The target is a DNA-binding transcriptional regulator of the MarR family: MPSKTFQQSVLDLMQAVGLLLRRARNEGGTSELSMTESVVMSRLANDGPATTAALARAEGMKPQSMGTTVNSLEEMGIVKRKPHATDGRQMLIELTPKGVQLRKQNREAKQMWLSQAIAELDADERDTLFRAADIIRKLAGK

The starting binder is a 63-residue minibinder: SDDDDGDDASEFFAVLSSLFSVFKKYYREYLKENGDELSEEEKKKLKSEFREFARLFIVFFDQ

In silico complex, binder last:
């Protein structure tokens, strides 16, 4: 069985990575979006237009709670509603051109920040980081 | 050799994808090995915490 010291080391690593991911998200310009809003953008980008009910089901949320999230995204101009092609009583939610562009801009900003952050490491730190990368790839391939 | 910082960032993105796989596997094995020793409340809290951690990765790779 892993020791308590080993288990704490894994938790410390997960926490450190979480801090890095939260920082990268902030540098990508998503500070005004909730995590749920960001996830909804991802679903719409990857799966296409969806009803609020479908989004709620996919995220395990009540329709009223997802409705609030969609309204917030619509107020920001990130999503729009359009009539369902075969059932005009239902509204499909889809990304606007602003939403598509914001997603791209966020990814690019994050990549730029990360590139600069890595460049600011000293040579030993960069070497250690990329040697750790080799180990991680090896573990993932098992 | 070429010191392209853009390639370093792209490689680091790929490494984070691999690392997420490793963390998912560790989490699943931890629950399998230790689940009987955890209360239902402790299991629910752990699952909720890992779900939020995983959402950071999903958004990171997408946006």
């Amino acid at each position: 069985m892993p020791s308590k010291t080993f288990q704490q080391s894994v938790l410390d690593l997960m926490q450190a990575v979480g801090l890095l991911l939260r920082r990268a998200r902030n540098e990508g310009g998503t500070s005004e979006l909730s995590m749920t809003e960001s996830v909804v953008m991802s679903r719409l980008a990857n799966d296409g237009p969806a009803t609020t009910a479908a989004l709620a089901r996919a995220e395990g949320m009540k329709p009223q709670s997802m409705g609030t999230t969609v309204n917030s995204l619509e107020e920001m101009g990130i999503v729009k509603r359009k009539p369902h092609a075969t059932d005009g009583r239902q509204m499909l939610i889809e990304l606007t051109p602003k939403g598509v562009q914001l997603r791209k801009q966020n990814r690019e900003a994050k990549q730029m920040w990360l590139s600069q952050a890595i460049a600011e490491l000293d040579a030993d730190e960069r070497d250690t980081l990329f040697r750790a990368a080799d180990i991680i790839r090896k573990l993932a391939g098992k | 050799s070429d010191d392209d910082d853009g390639d370093d960032a792209s490689e680091f993105f790929a490494v984070l994808s691999s690392l997420f796989s490793v963390f998912k596997k560790y989490y699943r094995e931890y629950l399998k090995e230790n689940g009987d020793e955890l209360s239902e409340e402790e299991k629910k809290k752990l699952k909720s915490e890992f779900r939020e951690f995983a959402r950071l990765f999903i958004v990171f790779f997408d946006q």

The site is largely helical. The binder's first helix lies along target residues V10 to L20 and K110 to A140, while its second meets M14 to A24, M35 to N46, E59 and R103 to K110. All structures and effects on binding here are computed predictions, with nothing measured. Substitutions are always in the binder, and the baseline is the best design so far.

What happens with L56M and D62L, when L56 rests on target L21, R22 and M35, and D62 bonds to target N46, R103 and R107? The design is predicted to bind much more weakly. Methionine keeps the leucine's partners, but L62 loses the salt bridge to R103 and the hydrogen bonds to N46 and R107. An oily side chain probably suits that polar patch poorly, though either substitution could contribute.

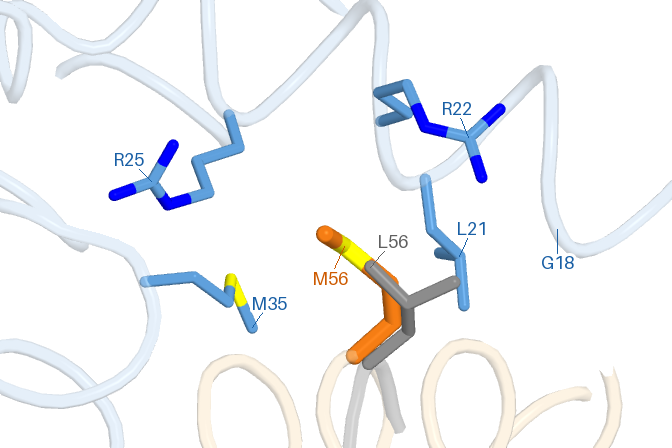
L56M beside target L21, R22, R25 and M35, with the old side chain gray, the new one orange and target residues blue. The close-ups each come from a single predicted structure, whose polar contacts are dashed; some don't hold up in repeat predictions, and the text doesn't count them.

What about D5T, F50V and F53K, where D5 bonds through the backbone to target S115, both phenylalanines cover target M14, and F53 also meets G18? Binding is predicted to be far weaker, and no reliable bound arrangement emerges. A smaller side chain and a new charge may spoil the hydrophobic cover over M14.

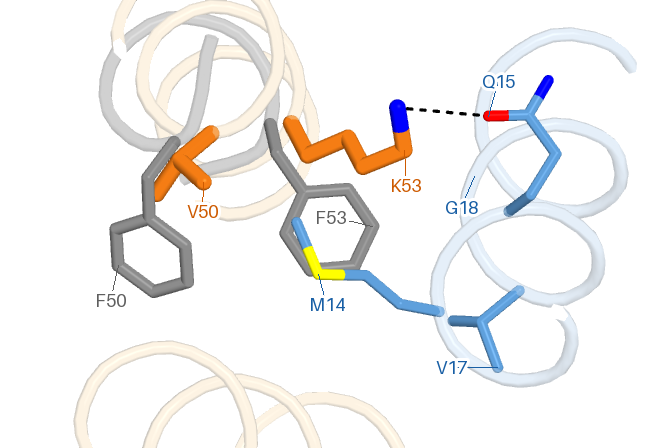
F53K and F50V near target M14, V17 and G18.

How do D8W and A14E fare, given that D8 lies against target F130 and A14 has no steady partner? This design is predicted to bind more tightly and becomes the baseline. W8 spans target I118 and F130, while E14 only grazes target R137. A broad ring plausibly suits this hydrophobic surface better than a carboxylate, though the pair was tested together.

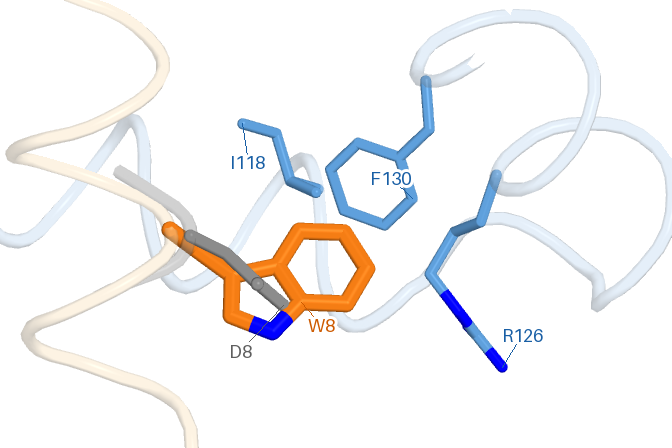
D8W with target I118, R126 and F130.

E11 pairs with target R137, V15 touches target A133 and I136, and F60 sits among target L21, A24 and K110, so what follows from E11D, V15I and F60L? The prediction is much weaker binding. I15 adds contact with R137, but the shorter D11 loses the salt bridge and L60 no longer reaches A24 or bonds to K110. An underfilled pocket at 60 is one possible cause.

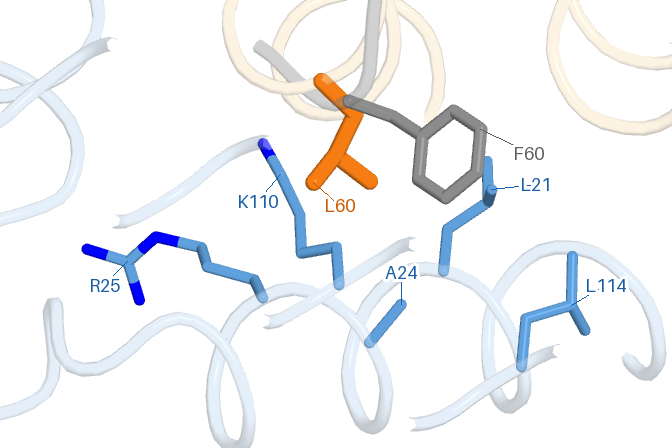
F60L with target L21, A24 and K110.

What do V22T, L56M and F61Y do, where V22 meets target L139 and A140, L56 meets target G18, L21, R22 and M35, and F61 bonds through the backbone to target R107? The design is predicted to bind far more weakly. T22 scarcely reaches L139, M56 loses G18 and M35, and Y61 loses the bond. L56M has now appeared in two weaker designs, with different contacts each time, so its role is uncertain.

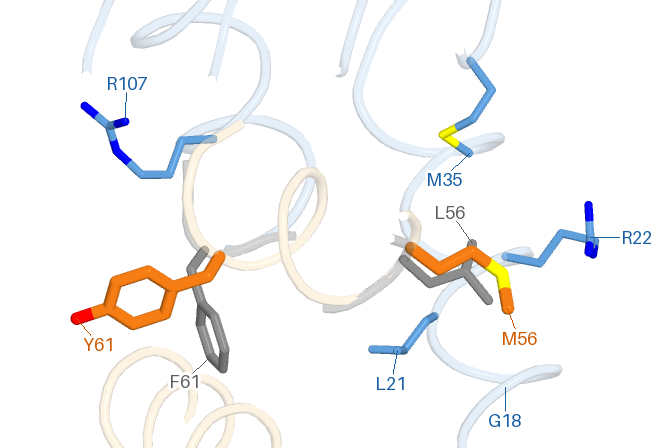
L56M and F61Y with target L21, R22, M35 and R107.

A9 brushes target Q111 and S115, I58 brushes target S42, and F60 occupies its pocket by target L21; what comes of A9W, I58A and F60W? Predicted binding is much weaker. Both tryptophans reach target L114, yet binder F12 loses target L20, I118 and L129. The added bulk may push an existing anchor out of place.

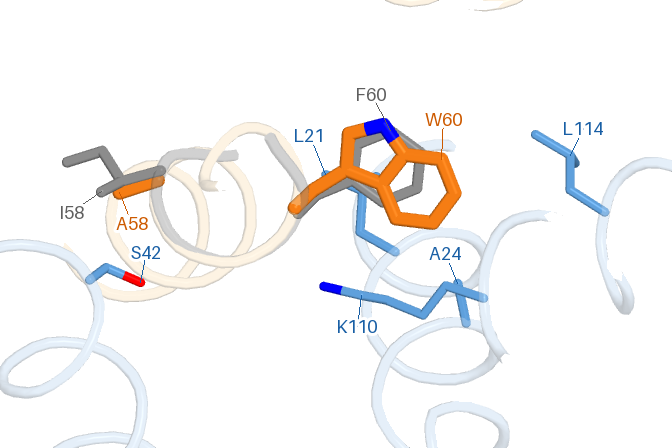
F60W and I58A with target L21, A24, S42, K110 and L114.

What is the effect of D5P, Y26F and E33D, when Y26 touches target V10 and the other two have no steady partners in the baseline? Tighter binding is predicted, and all three are carried forward. F26 spreads across target Q7, V10, L11 and M14, P5 makes a backbone hydrogen bond to target S115, and D33 meets target M1. Shedding the hydroxyl may let the ring settle onto a mostly hydrophobic surface, although no design isolates that change.

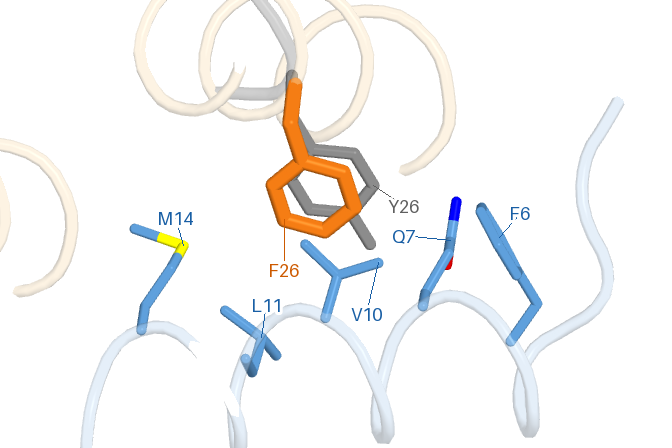
Y26F with target Q7, V10, L11 and M14.

How does the binder respond to E11K, L16Q, F26Y and F57A, with E11 paired to target R137, F26 spanning target Q7 to M14, and target V17 and L21 touched by F57 and grazed by L16? It is predicted to bind far more weakly, with no trustworthy placement on the target. Removing a ring and adding polar groups probably erodes the hydrophobic center, but the four effects cannot be separated.

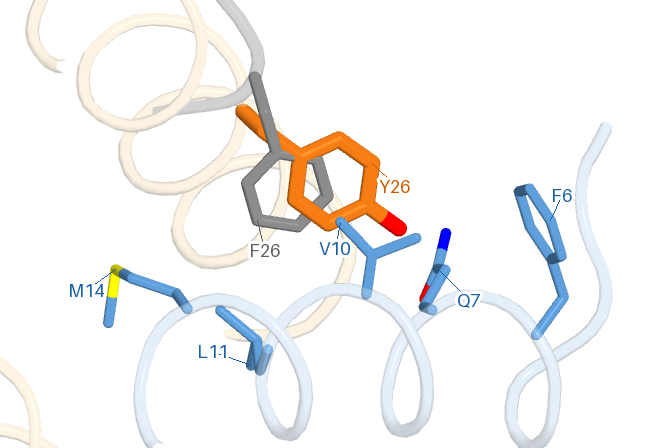
F26Y with target Q7, V10, L11 and M14.

What of E11R, V15M, F53L and V59I, where the old residues meet, respectively, target F130 and R137, A133 and I136, M14 and G18, and M35, S38 and V39? The design is predicted to bind more tightly and takes over as the baseline. I59 adds target R25, M15 keeps the valine's partners, and L53 still covers M14. R11 stays on F130 without the salt bridge, so that pairing appears dispensable. Fuller packing at 59 may help, but the credit belongs to the group.

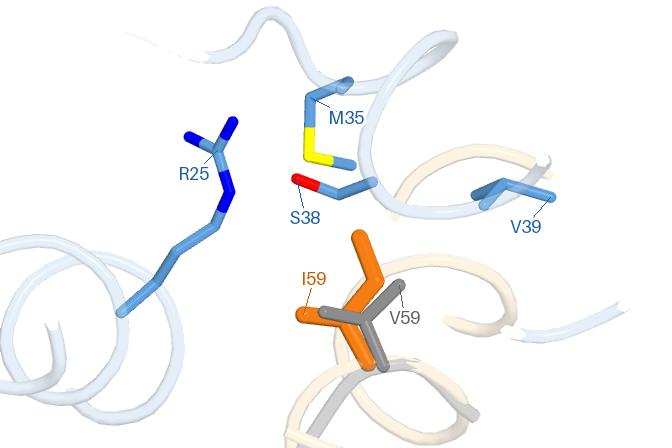
V59I with target R25, M35, S38 and V39.

R55 forms a salt bridge with target E59, and Q63 bonds to target S38, R107 and K110; where do R55Q and Q63R lead? Predicted binding is weaker. Q55 keeps a hydrogen bond to E59 without the charge pairing, and R63 trades its predecessor's network for a backbone bond to target N46. Arginine may be too long and too positive for this basic patch.

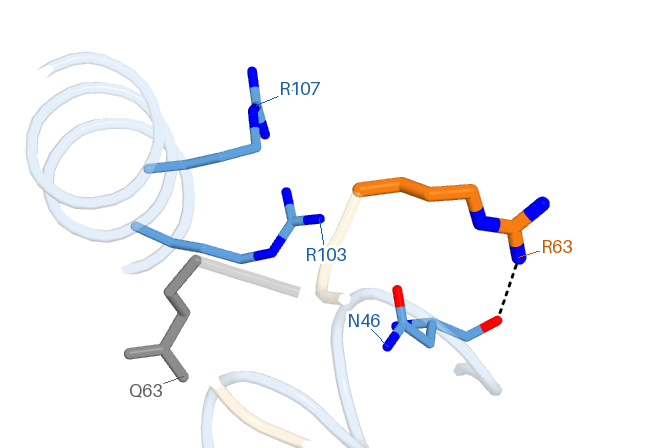
Q63R with target N46, R103 and R107, the old binder overlaid on the new pose.

What happens under S18M and V22A, given that S18 lies on target I136 and R137, and V22 on target L139 and A140? Predicted binding is about the same, so the baseline stays. A22 loses steady contact while M18 extends to A140. The gain may offset the loss, or this edge may matter little.

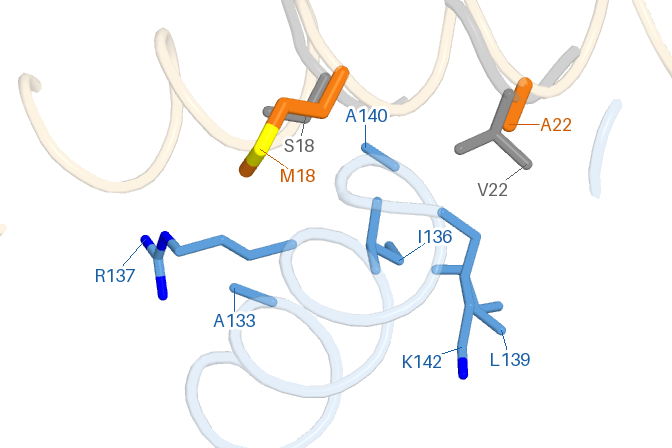
S18M and V22A with target I136, R137, L139 and A140.

How do F23M and F60M compare with the rings they replace, one on target L13, M14 and V17, the other on target L21, A24 and K110? The design is predicted to bind more weakly. M23 loses L13, and M60 loses A24 and the backbone bond to K110. Flexible chains probably fill these spaces less well than flat rings.

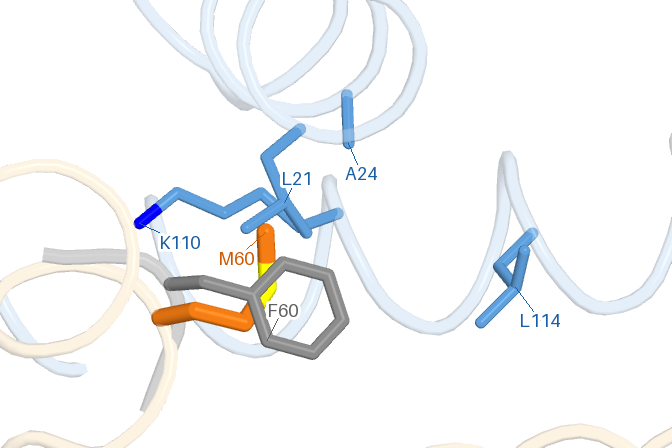
F60M with target L21, A24, K110 and L114.

What follows from G6Y, L16V, F23I and R55N, when G6 skims target S115, L16 skims target V17 and L21, F23 covers target L13, M14 and V17, and R55 pairs with target E59? Weaker binding is the prediction. Y6 adds little, V16 loses touch, I23 retains only M14, and N55 forms no salt bridge. The losses at 23 and 55 echo earlier weaker designs, suggesting that the ring and the charge are useful.

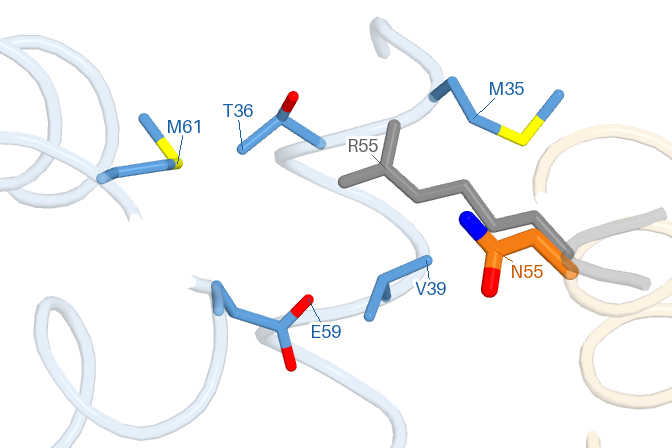
R55N with target M35, V39 and E59.

With G6 near target S115, Y30 on target Q7 and L11, and F60 between target L21, A24 and K110, what do G6H, Y30S and F60Y bring? The design is predicted to bind much more weakly. H6 remains marginal and S30 loses both partners. Y60 gains hydrogen bonds to the target backbone at L21 and R25 but drops the one to K110. The new bonds may not repay the cost of burying a hydroxyl and removing the ring at 30.

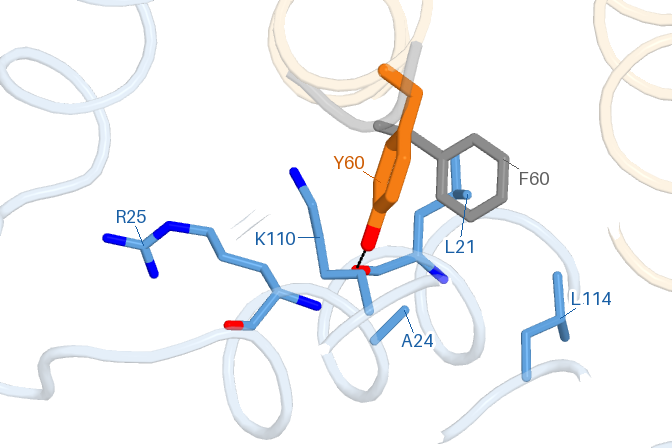
F60Y with target L21, A24, R25 and K110.

What about P5E, F12M, M15W and E37I, which replace residues touching, respectively, target S115; L20, L114, I118 and L129; A133 and I136; and K4? Little change in binding is predicted, and none is kept. E5 and I37 lose their contacts, M12 swaps L20 for target F130, and W15 swaps I136 for L129. This hydrophobic patch seems to accept more than one packing arrangement.

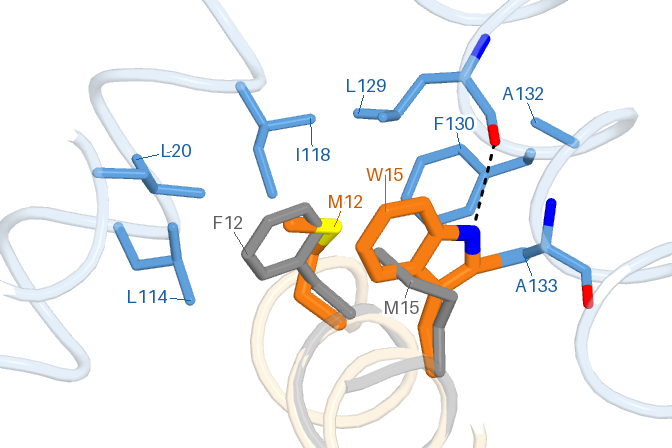
F12M and M15W with target L20, L114, I118, L129, F130 and A133.

F26, F50 and L53 all touch target M14, and Q63 bonds to target S38, R107 and K110, so how do F26L, F50L, L53K and Q63E fare? Binding is predicted to be far weaker, and the complex cannot be modelled with confidence. This is the second such result with lysine at 53 and a smaller residue at 50, which hints that M14 needs hydrophobic cover.

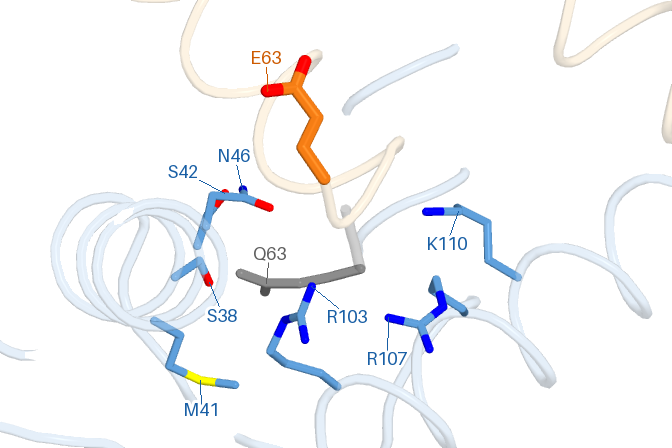
Q63E with target S38, R103, R107 and K110, the variant overlaid on the earlier design's pose.

What is the result of F12L and F26N, with F12 set among target L20, L114, I118 and L129, and F26 across target Q7, V10, L11 and M14? The design is predicted to bind more weakly. L12 loses L20, and N26 makes only glancing contact with V10. Since M12 also lost L20 in a design with little predicted change, the small polar residue at 26 is the likelier cause.

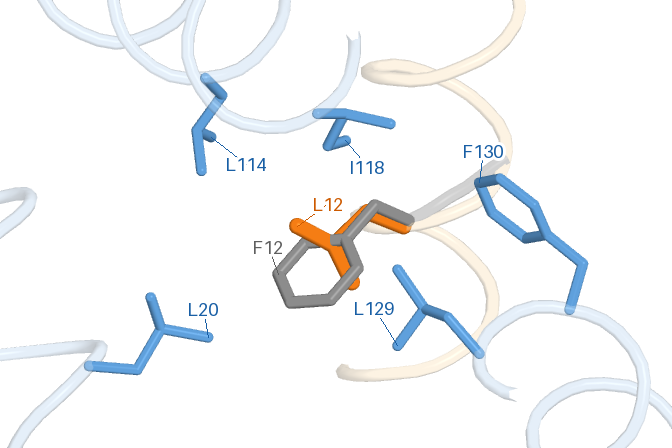
F12L with target L20, L114, I118 and L129.

How do V22I and Q63N behave, when V22 touches target L139 and A140, and Q63 bonds to target S38, R107 and K110? Predicted binding is essentially level, leaving the baseline in place. I22 adds target I136. N63 keeps the bonds to S38 and R107 and gains target R103, while binder D62 loses its salt bridge there. The shorter amide seems to preserve enough of the network.

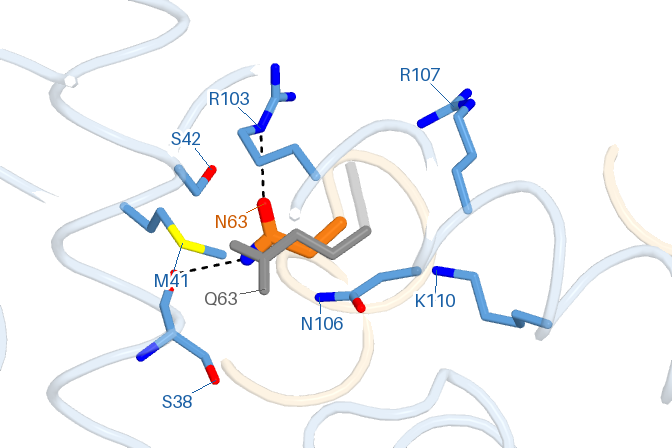
Q63N with target S38, R103, R107 and K110.

What do F12M and L46Y do, given F12's seat among target L20, L114, I118 and L129 and L46's faint contact with target L11? The design is predicted to bind about as tightly as the baseline and is not adopted. M12 again exchanges L20 for target F130. Y46 settles on L11 while binder Y30 leaves it, so the contact may simply change hands.

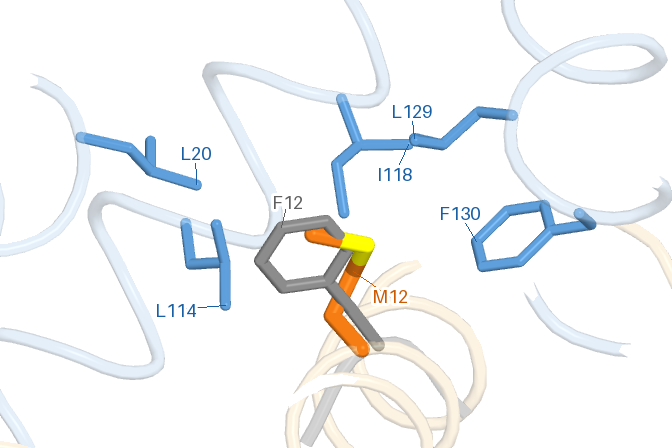
F12M with target L20, L114, I118, L129 and F130.

The best design overall carries D5P, D8W, E11R, A14E, V15M, Y26F, E33D, F53L and V59I, and is predicted to bind far more tightly than the starting binder: SDDDPGDWASRFFEMLSSLFSVFKKFYREYLKDNGDELSEEEKKKLKSEFRELARLFIIFFDQ

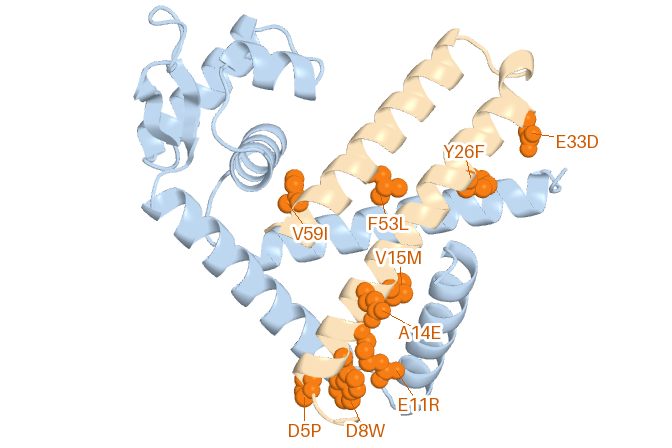
The final complex, with the target pale blue, the binder pale orange and side chains that differ from the start as orange spheres.

For this target, the predictions favor broad hydrophobic coverage with a few polar anchors, though every inference rests on grouped substitutions. On the binder's first helix, they favor tryptophan at 8 and phenylalanine or methionine at 12 against the target's L114 to F130 patch, and phenylalanines at 23 and 26 over target Q7 to V17. On the second, they favor hydrophobic residues at 50 and 53 over target M14, L56 and F57 against target L21, isoleucine at 59, and phenylalanine at 60 between target L21, A24 and K110.

The preferred polar residues are arginine at 55 for target E59, aspartate at 62 for target N46 and R103, and a neutral amide at 63. Binder positions 15, 18 and 22 look more forgiving. The predictions argue against lysine at 53, a charged side chain at 63, smaller or more polar residues at 26, and replacing F60, where leucine, tryptophan, methionine and tyrosine all appear only in designs expected to bind more weakly.